A nanobody against a RelE/ParE-family toxin: what the interface responded to

The binder covers a patch of the toxin made from the faces of neighbouring helices and an adjoining strand near the start of the chain. The helices offer greasy side chains interspersed with acidic and polar ones, while the strand also offers its backbone. The target is a type II toxin-antitoxin system toxin from Alphaproteobacteria, and the binder is a nanobody (VHH). The effect of every mutation here was read from a structure prediction model's own rating of the interface; structures and outcomes are computed, not measured.

Target sequence: MQVIFTPRALQHIENLHAYLTDQASELTADRYVGRIVAYCQRLDVFPLRGTRRDDIIPGLRIIGFEHRVNIAFIATAETVLIEGVFYGGQDYEASFREPE

Starting nanobody: QVQLQESGGGLVQAGGSLRLSCAASGRTYLIGYIGWFRKAPGKEREFVAAINWNNGNTYYADSVKGRFAFSRDNAKNTVYLQMNSLKPEDTAVYYCVALDVSNRGGPFSDNYDYWGQGTQVTVSS

Co-folded model of the target and the binder:
């Protein structure tokens, strides 16, 4: 099973990296973002975890990372698709309701 | 972005061995797969081997299975390709390559996102 980040999710990761670099340091940003990506990569082992939010996108699941990050993903038979990475209190529902 | 630096190429007699190294730097959390392509004069570049950056699963071209083996040093963001039982047809420039975590192509993709400078491997008969 392959874990794939959508372009939107990559943009979220890069935005978080820039934010943490500004608020702390590039080293801190690298380490924290690296831990988030590593966590996402483990979703291939237990892809049916988290809370289902089919009301937002069919098949969508939300799982928390260290009580500070929400990870939105969809699991298929062959792929875990990371749809978004949301830091703090970001409103992920609004992000998914808008056209790309 | 991701930067890749190869080393370990050289001249070796048929039947000999070489170990290639590739050091990854930059935003290495972007790496999904890392591996090797090769380009011989007059031939298209071809996939040699890849490793899943996160789970360590390895993938090989049929022409190198049983002769080439991956390993890595997690502490140094470095992968190694041990090349044994080398043949003259293994002569090529070997490129370290990496596939971005957003690329759906998988380990056998023809179109890797990040490329090193290349290192020459020459196998004499």
């Amino acid at each position: 099973m392959q874990v794939i980040f959508t372009p939107r999710a990559l943009q979220h990761i890069e935005n978080l990296h820039a934010y943490l670099t500004d608020q702390a340091s590039e080293l801190t940003a690298d380490r924290y973002v690296g831990r988030i990506v590593a966590y996402c990569q483990r979703l291939d082992v237990f892809p049916l975890r988290g809370t289902r939010r089919d009301d937002i996108i069919p098949g969508l699941r939300i799982i928390g990372f260290e009580h500070r990050v929400n990870i939105a993903f969809i699991a298929t038979a062959e792929t875990v698709l990371i749809e978004g990475v949301f830091y703090g209190g970001q409103d992920y529902e609004a992000s998914f309701r808008e056209p790309e | 972005q991701v930067q890749l630096q190869e080393s370990g190429g050289g001249l070796v007699q048929a039947g000999g061995s070489l170990r290639l190294s590739c050091a990854a730097s930059g935003r290495t959390y972007l790496i999904g797969y890392i591996g090797w392509f090769r380009k011989a004069p007059g031939k298209e570049r071809e996939f040699v081997a890849a490793i899943n950056w996160n789970n360590g699963n390895t993938y090989y071209a049929d022409s190198v299975k049983g002769r080439f083996a991956f390993s890595r040093d997690n502490a140094k963001n470095t992968v190694y390709l041990q090349m044994n039982s080398l043949k003259p047809e293994d002569t090529a420039v070997y490129y370290c390559v990496a596939l971005d975590v957003s690329n759906r192509g998988g380990p056998f993709s023809d179109n890797y996102d990040y490329w090193g400078q290349g290192t020459q491997v020459t196998v004499s008969s």

On the target, the helical part of the patch includes Leu10, Ile13, Glu14, His17, Val33, Val37, Ala38 and Gln41, and the strand part runs from Gln2 to Phe5. In the starting model, binder Arg27 (CDR1) formed a salt bridge with target Glu14. Binder Tyr29 (CDR1) lay against target His17, Val33 and Val37, and binder Asn54 (CDR2) against Gln41. In CDR3, binder Val101 paired backbone to backbone with target Phe5, Ser102 touched Leu10, and Arg104 touched Ile4. This design was the first template.

1. The first mutant combined Y29V in CDR1 with D100R in CDR3. Tyr29 had covered target His17, Val33 and Val37, while Asp100 only grazed Leu10. Predicted affinity was far lower, and the template stayed. The model gave no trustworthy placement, so new contacts can't be read. Valine lacks tyrosine's large ring, which may have mattered, but the pair can't be separated.

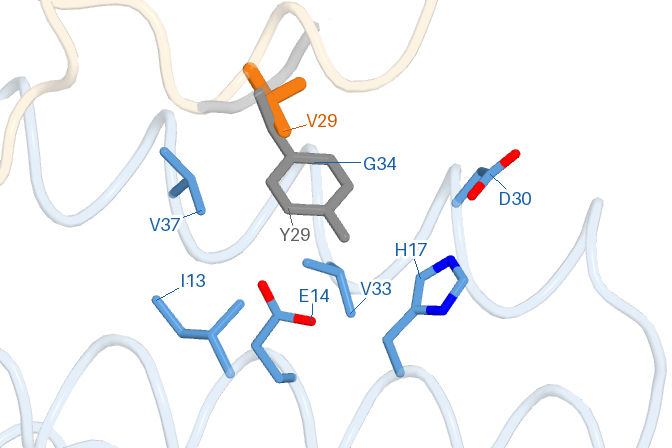
Y29V, with the old side chain in gray, the new one in orange and target residues, including His17, Val33 and Val37, in blue. In every panel, a dashed line is a polar contact in that particular model; only those that persist from model to model count as bonds in the text.

2. Next came R104H plus G106R, both in CDR3. Arg104 had rested on target Ile4, and Gly106 had only a marginal contact with Gln2. The mutant ranked lower than the template, which was kept. Its binding pose was too uncertain to interpret. One possibility is that a bulky charged side chain fitted poorly where glycine had been, though the histidine may share the blame.

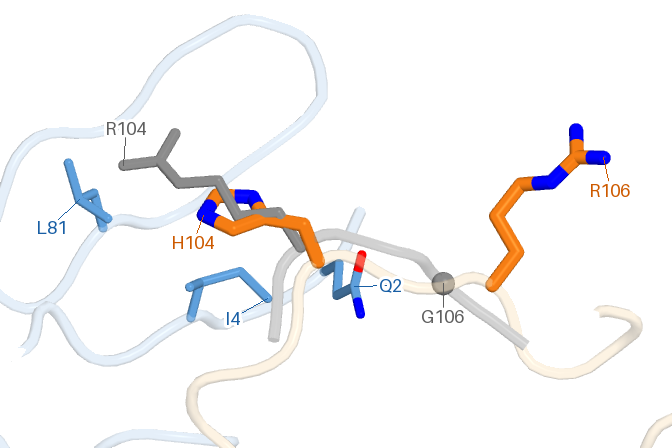
R104H and G106R, shown near target Gln2, Ile4 and Leu81.

3. S102N changed one CDR3 residue, a serine that had touched target Leu10. Predicted binding was improved, and this mutant became the template. The pose shifted: Asn102 now packed on target Ile4 and Phe5, and its side chain hydrogen-bonded to the backbone of Phe5. Binder Tyr29 gained Glu14 but lost Val37, Leu30 gained Leu10, Asn54 exchanged Gln41 for Ala38, and Val101 lost its backbone pairing with Phe5. Asparagine's longer, polar side chain probably suited the exposed strand backbone.

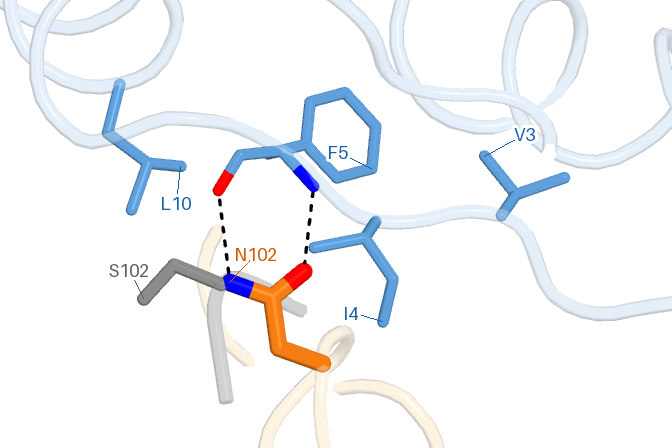
S102N, shown beside target Val3, Ile4, Phe5 and Leu10.

4. R104W replaced the CDR3 arginine, which in the new template packed on target Gln2 and hydrogen-bonded to it. The modelled interaction became far weaker, so the template was unchanged. No dependable pose emerged. Tryptophan's bulky, rigid double ring may have been hard to place here.

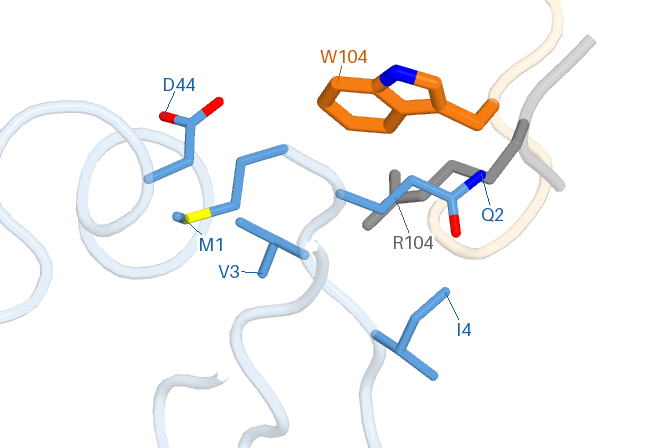
R104W, shown near target residues including Gln2, Val3, Ile4 and Asp44.

5. N102M returned to the new CDR3 asparagine, which packed on target Ile4 and Phe5 and hydrogen-bonded to the Phe5 backbone. This mutant was predicted to bind much more weakly, and Asn102 stayed. The model could not settle the interface. Methionine is of useful size but can't replace the amide's hydrogen bond, a likely reason for the drop.

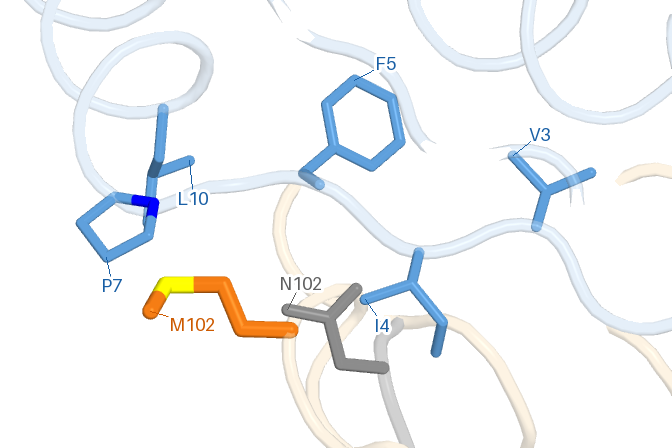
N102M, shown beside target residues including Ile4, Phe5 and Leu10.

6. Y29A in CDR1 was paired with N54Y in CDR2. Tyr29 now packed on target Ile13, Glu14 and Val33, and Asn54 on Ala38. The mutant ranked far lower, leaving the template as it was, and its contacts could not be assigned with confidence. Alanine removes nearly all of the tyrosine side chain, a plausible cause, but the effect of Tyr54 remains unknown.

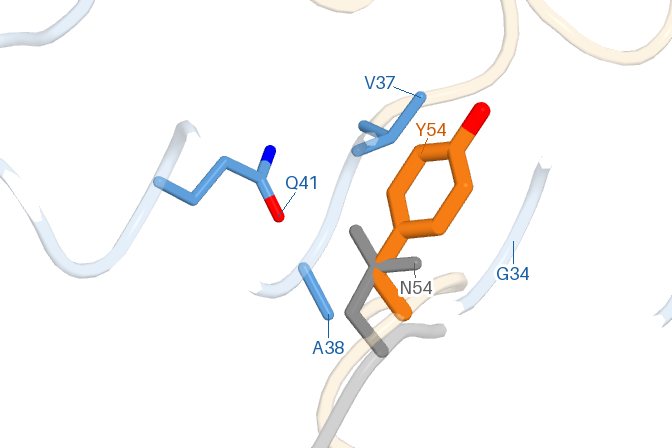
N54Y, shown near target Gly34, Val37, Ala38 and Gln41.

7. N102D and R104K were made together in CDR3. Asn102 still held target Ile4 and Phe5, including the Phe5 backbone, and Arg104 packed on and hydrogen-bonded to Gln2. Predicted affinity fell steeply and the template was retained. There was no reliable pose to compare. Aspartate is close to asparagine in size, so its negative charge is a suspect, though this mutant alone can't exclude the lysine.

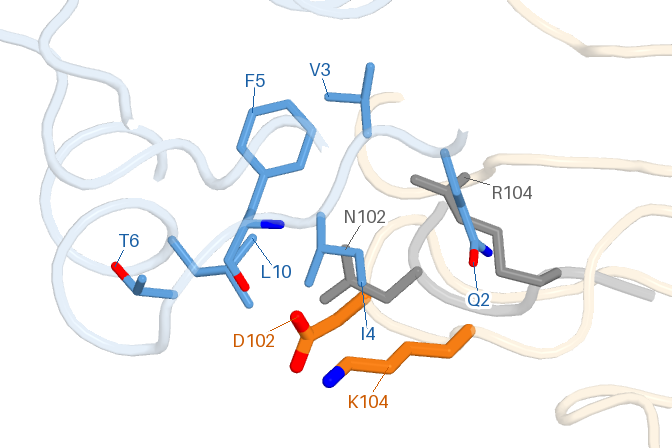
N102D and R104K, shown near target residues including Gln2, Ile4 and Phe5.

8. Y29N tested the CDR1 tyrosine alone, at its contacts with target Ile13, Glu14 and Val33. Predicted binding was greatly reduced, and the template kept Tyr29. Again the model offered no firm placement. Asparagine is polar but small and has no ring, so polarity alone probably does not stand in for tyrosine.

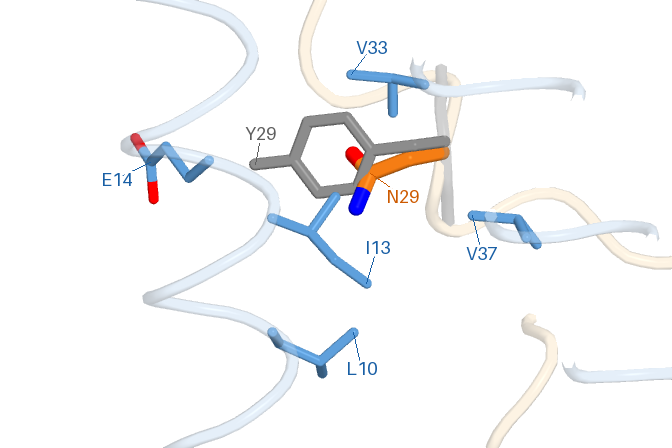
Y29N, laid onto the earlier design's pose, near target Leu10, Ile13, Glu14, Val33 and Val37.

9. R104K was then made alone, at the arginine that packed on and hydrogen-bonded to target Gln2. Predicted binding was essentially unchanged, and the template kept arginine. Lys104 packed on target Gln2 and Ile4 and hydrogen-bonded to the Val3 backbone, while binder Tyr29 lost its packing on Glu14. Lysine keeps the length and positive charge, which may explain the tolerance. The result also points to aspartate as the main problem in mutant 7.

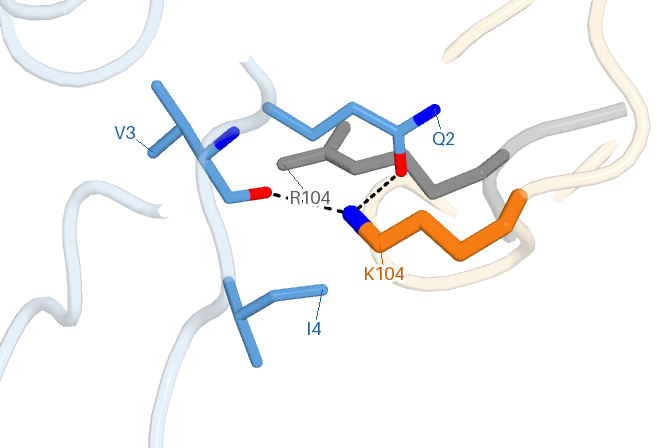
R104K, shown with target Gln2, Val3 and Ile4.

10. G32N in CDR1 accompanied W53M in CDR2. Neither original residue made a steady contact with the target. The mutant ranked level with the template, which was not replaced. Asn32 gained a hydrogen bond to target Gln41, while Met53 still touched nothing consistently. A polar contact at the edge evidently added little to the prediction.

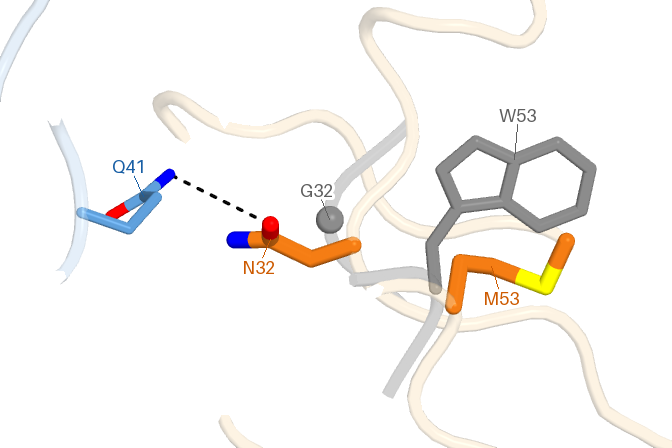
G32N and W53M, shown with target Gln41.

11. Y29A appeared again, now with L30H beside it in CDR1. Tyr29 covered target Ile13, Glu14 and Val33, and Leu30 packed on Leu10. The mutant was predicted to bind far more weakly, so both original residues stayed. Its pose was not dependable. Losing the tyrosine ring is a likely contributor, while the histidine's share can't be isolated.

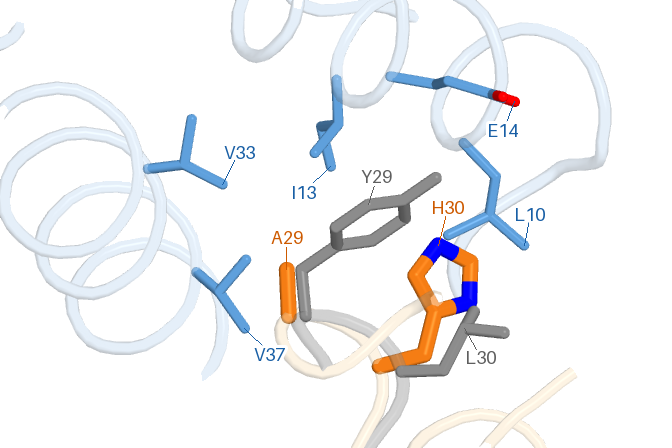
Y29A and L30H, laid onto the earlier design's pose, near target Leu10, Ile13, Glu14, Val33 and Val37.

12. L30F and G32L both enlarged CDR1 side chains. Leu30 had touched target Leu10, and Gly32 had no steady contact. The modelled interaction grew stronger, and the double mutant became the template. Phe30 spread over target Leu10, Ile13, Glu14 and Val37, while Leu32 just reached Gln41. Binder Tyr29 gained a hydrogen bond to Glu14, and Asn102 lost Ile4. The larger aromatic surface at position 30 probably helped, though the two mutations were not separated.

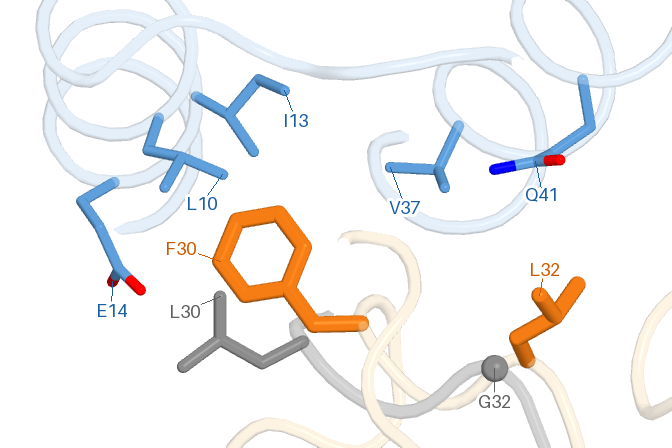
L30F and G32L, shown with target Leu10, Ile13, Glu14, Val37 and Gln41.

13. Y29D changed the CDR1 tyrosine, which now packed on target Ile13, Glu14, His17 and Val33 and hydrogen-bonded to Glu14. Predicted affinity was far lower, and Tyr29 remained in the template. No contact in the mutant could be trusted. Aspartate lacks the ring and would bring a negative charge towards acidic Glu14, a likely double penalty.

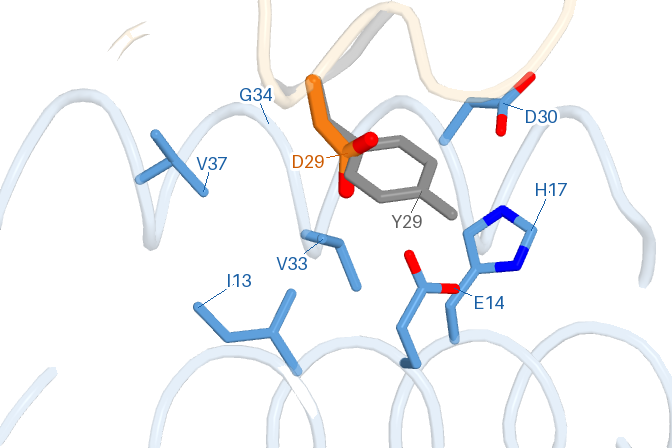
Y29D, laid onto the earlier design's pose, near target residues including Glu14, His17 and Val33.

14. F30L and N102S put back the residues the starting design had at these two positions. Phe30 covered target Leu10, Ile13, Glu14 and Val37, and Asn102 packed on Phe5 and bonded to its backbone. The mutant ranked far lower, and the template held. Leu30 made only marginal contact with target Leu10 and Glu14, and Ser102 moved to Leu10. Binder Val101 regained its backbone pairing with Phe5, but Asn54 lost Ala38 and Arg104 lost Gln2. The shrunken contact area fits the drop, without showing which mutation cost more.

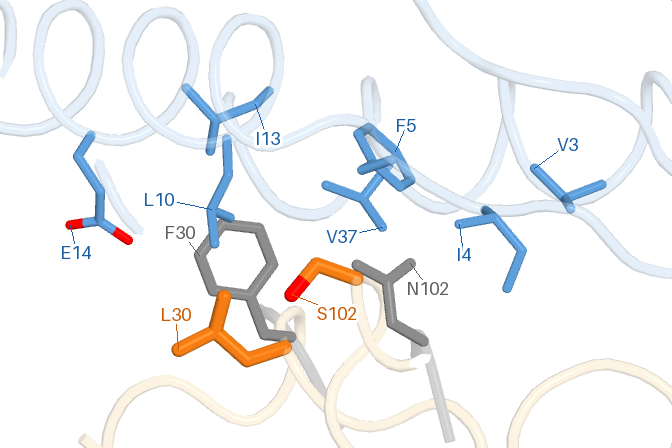
N102S and F30L, shown with target residues including Phe5, Leu10, Ile13 and Val37.

15. D100L replaced a CDR3 aspartate that had no steady target contact. Predicted binding was improved, and the mutant became the template. Leu100 made no steady contact either. Elsewhere, binder Asn102 regained target Ile4 and Arg104 lost its packing on Gln2. These contacts don't clearly explain the gain.

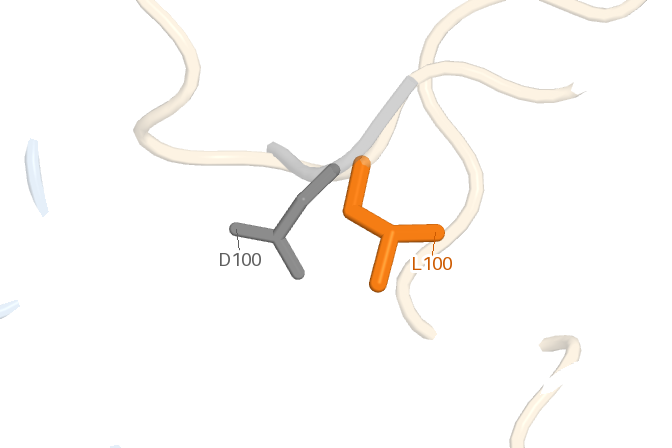
D100L, with no target residue close enough to be drawn.

16. F30W in CDR1 was combined with N54V in CDR2. Phe30 lay on target Leu10, Ile13, Glu14 and Val37, and Asn54 on Ala38 and Gln41. The mutant was predicted to bind more tightly and became the template. Trp30 kept those contacts, added Phe5 and hydrogen-bonded to Glu14; Val54 added Arg42. Binder Tyr29 also packed on Glu14, and Val101 on Gln41. Tryptophan's larger ring system may have helped, but the valine could share the credit.

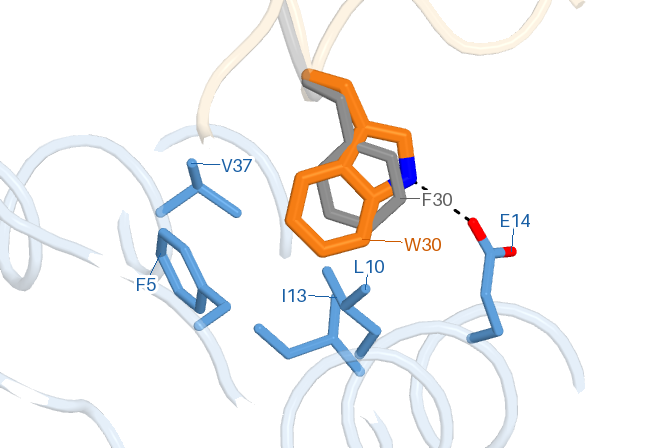
F30W, shown with target Phe5, Leu10, Ile13, Glu14 and Val37.

17. R104L removed the charge from a CDR3 residue that by now only brushed target Gln2. The mutant ranked about equal to the template, which kept arginine. Leu104 packed on target Gln2 and Ile4, but the backbone of binder Asn103 lost its hydrogen bond to Gln2. The gain and the loss may have offset each other.

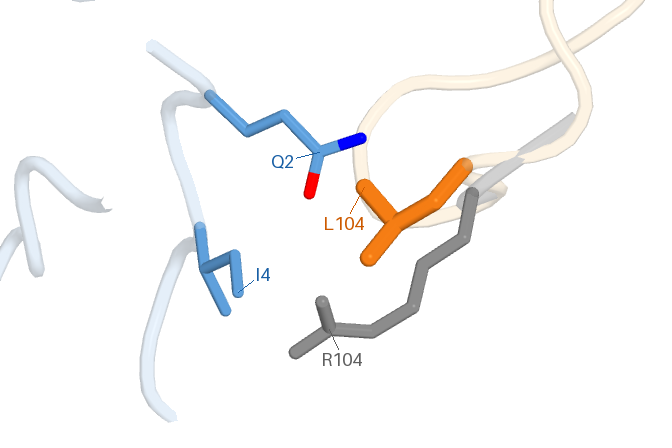
R104L, shown with target Gln2 and Ile4.

18. R104K was tried on this later template, where Arg104 still had only that slight contact with target Gln2. Predicted affinity did not change appreciably, and arginine was kept. Lys104 touched Gln2 just as lightly. With so little contact and the same charge, a flat result is unsurprising.

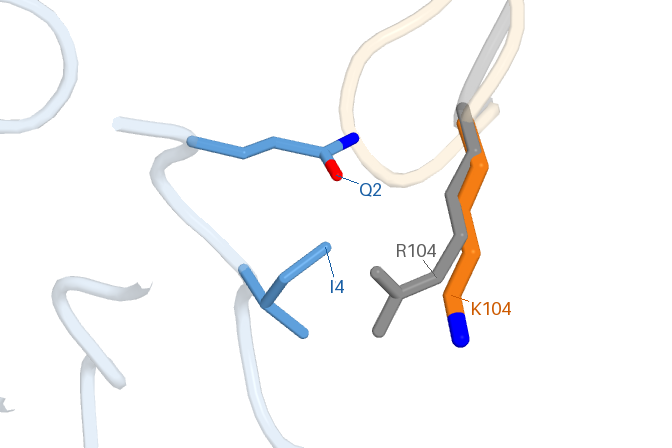
R104K, shown with target Gln2 and Ile4.

The overall best was therefore mutant 16, which carries L30W, G32L, N54V, D100L and S102N relative to the start. It ranked far higher than the starting design, and its predicted interface was confident.

Final nanobody: QVQLQESGGGLVQAGGSLRLSCAASGRTYWILYIGWFRKAPGKEREFVAAINWVNGNTYYADSVKGRFAFSRDNAKNTVYLQMNSLKPEDTAVYYCVALLVNNRGGPFSDNYDYWGQGTQVTVSS

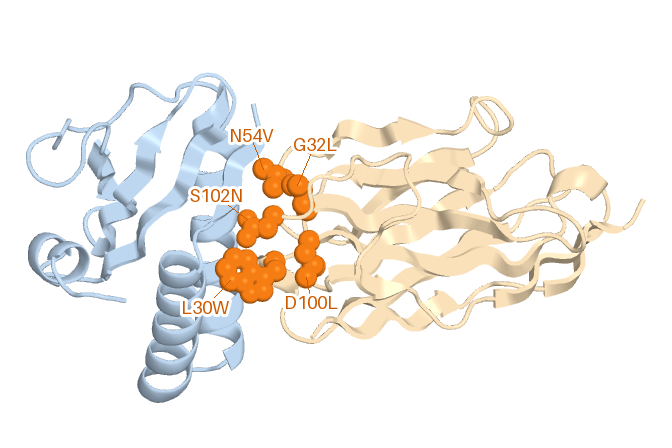
The whole final complex, with the target in pale blue, the binder in pale orange and the side chains that differ from the start as orange spheres.

What the predictions favor on this target is a broad aromatic CDR1 surface over the helices and a polar, uncharged CDR3 side chain at the strand. Binder Tyr29 should stay: valine, alanine, asparagine and aspartate all accompanied large drops, and the last two did so alone. At position 30, large aromatics appeared in both improved CDR1 combinations, covering target Leu10, Ile13 and Val37, though never tested alone. Arg27 kept its salt bridge with target Glu14 and was never varied.

Asparagine suits position 102, where its side chain reaches the Phe5 backbone. Methionine failed there alone, and aspartate very probably was to blame in its pair. Position 104 is permissive: lysine and leucine changed little, but tryptophan is best avoided. Leucine was favored over aspartate at position 100 for reasons the contacts don't show. Valine at 54 and leucine at 32 came with improvements but remain unproven individually.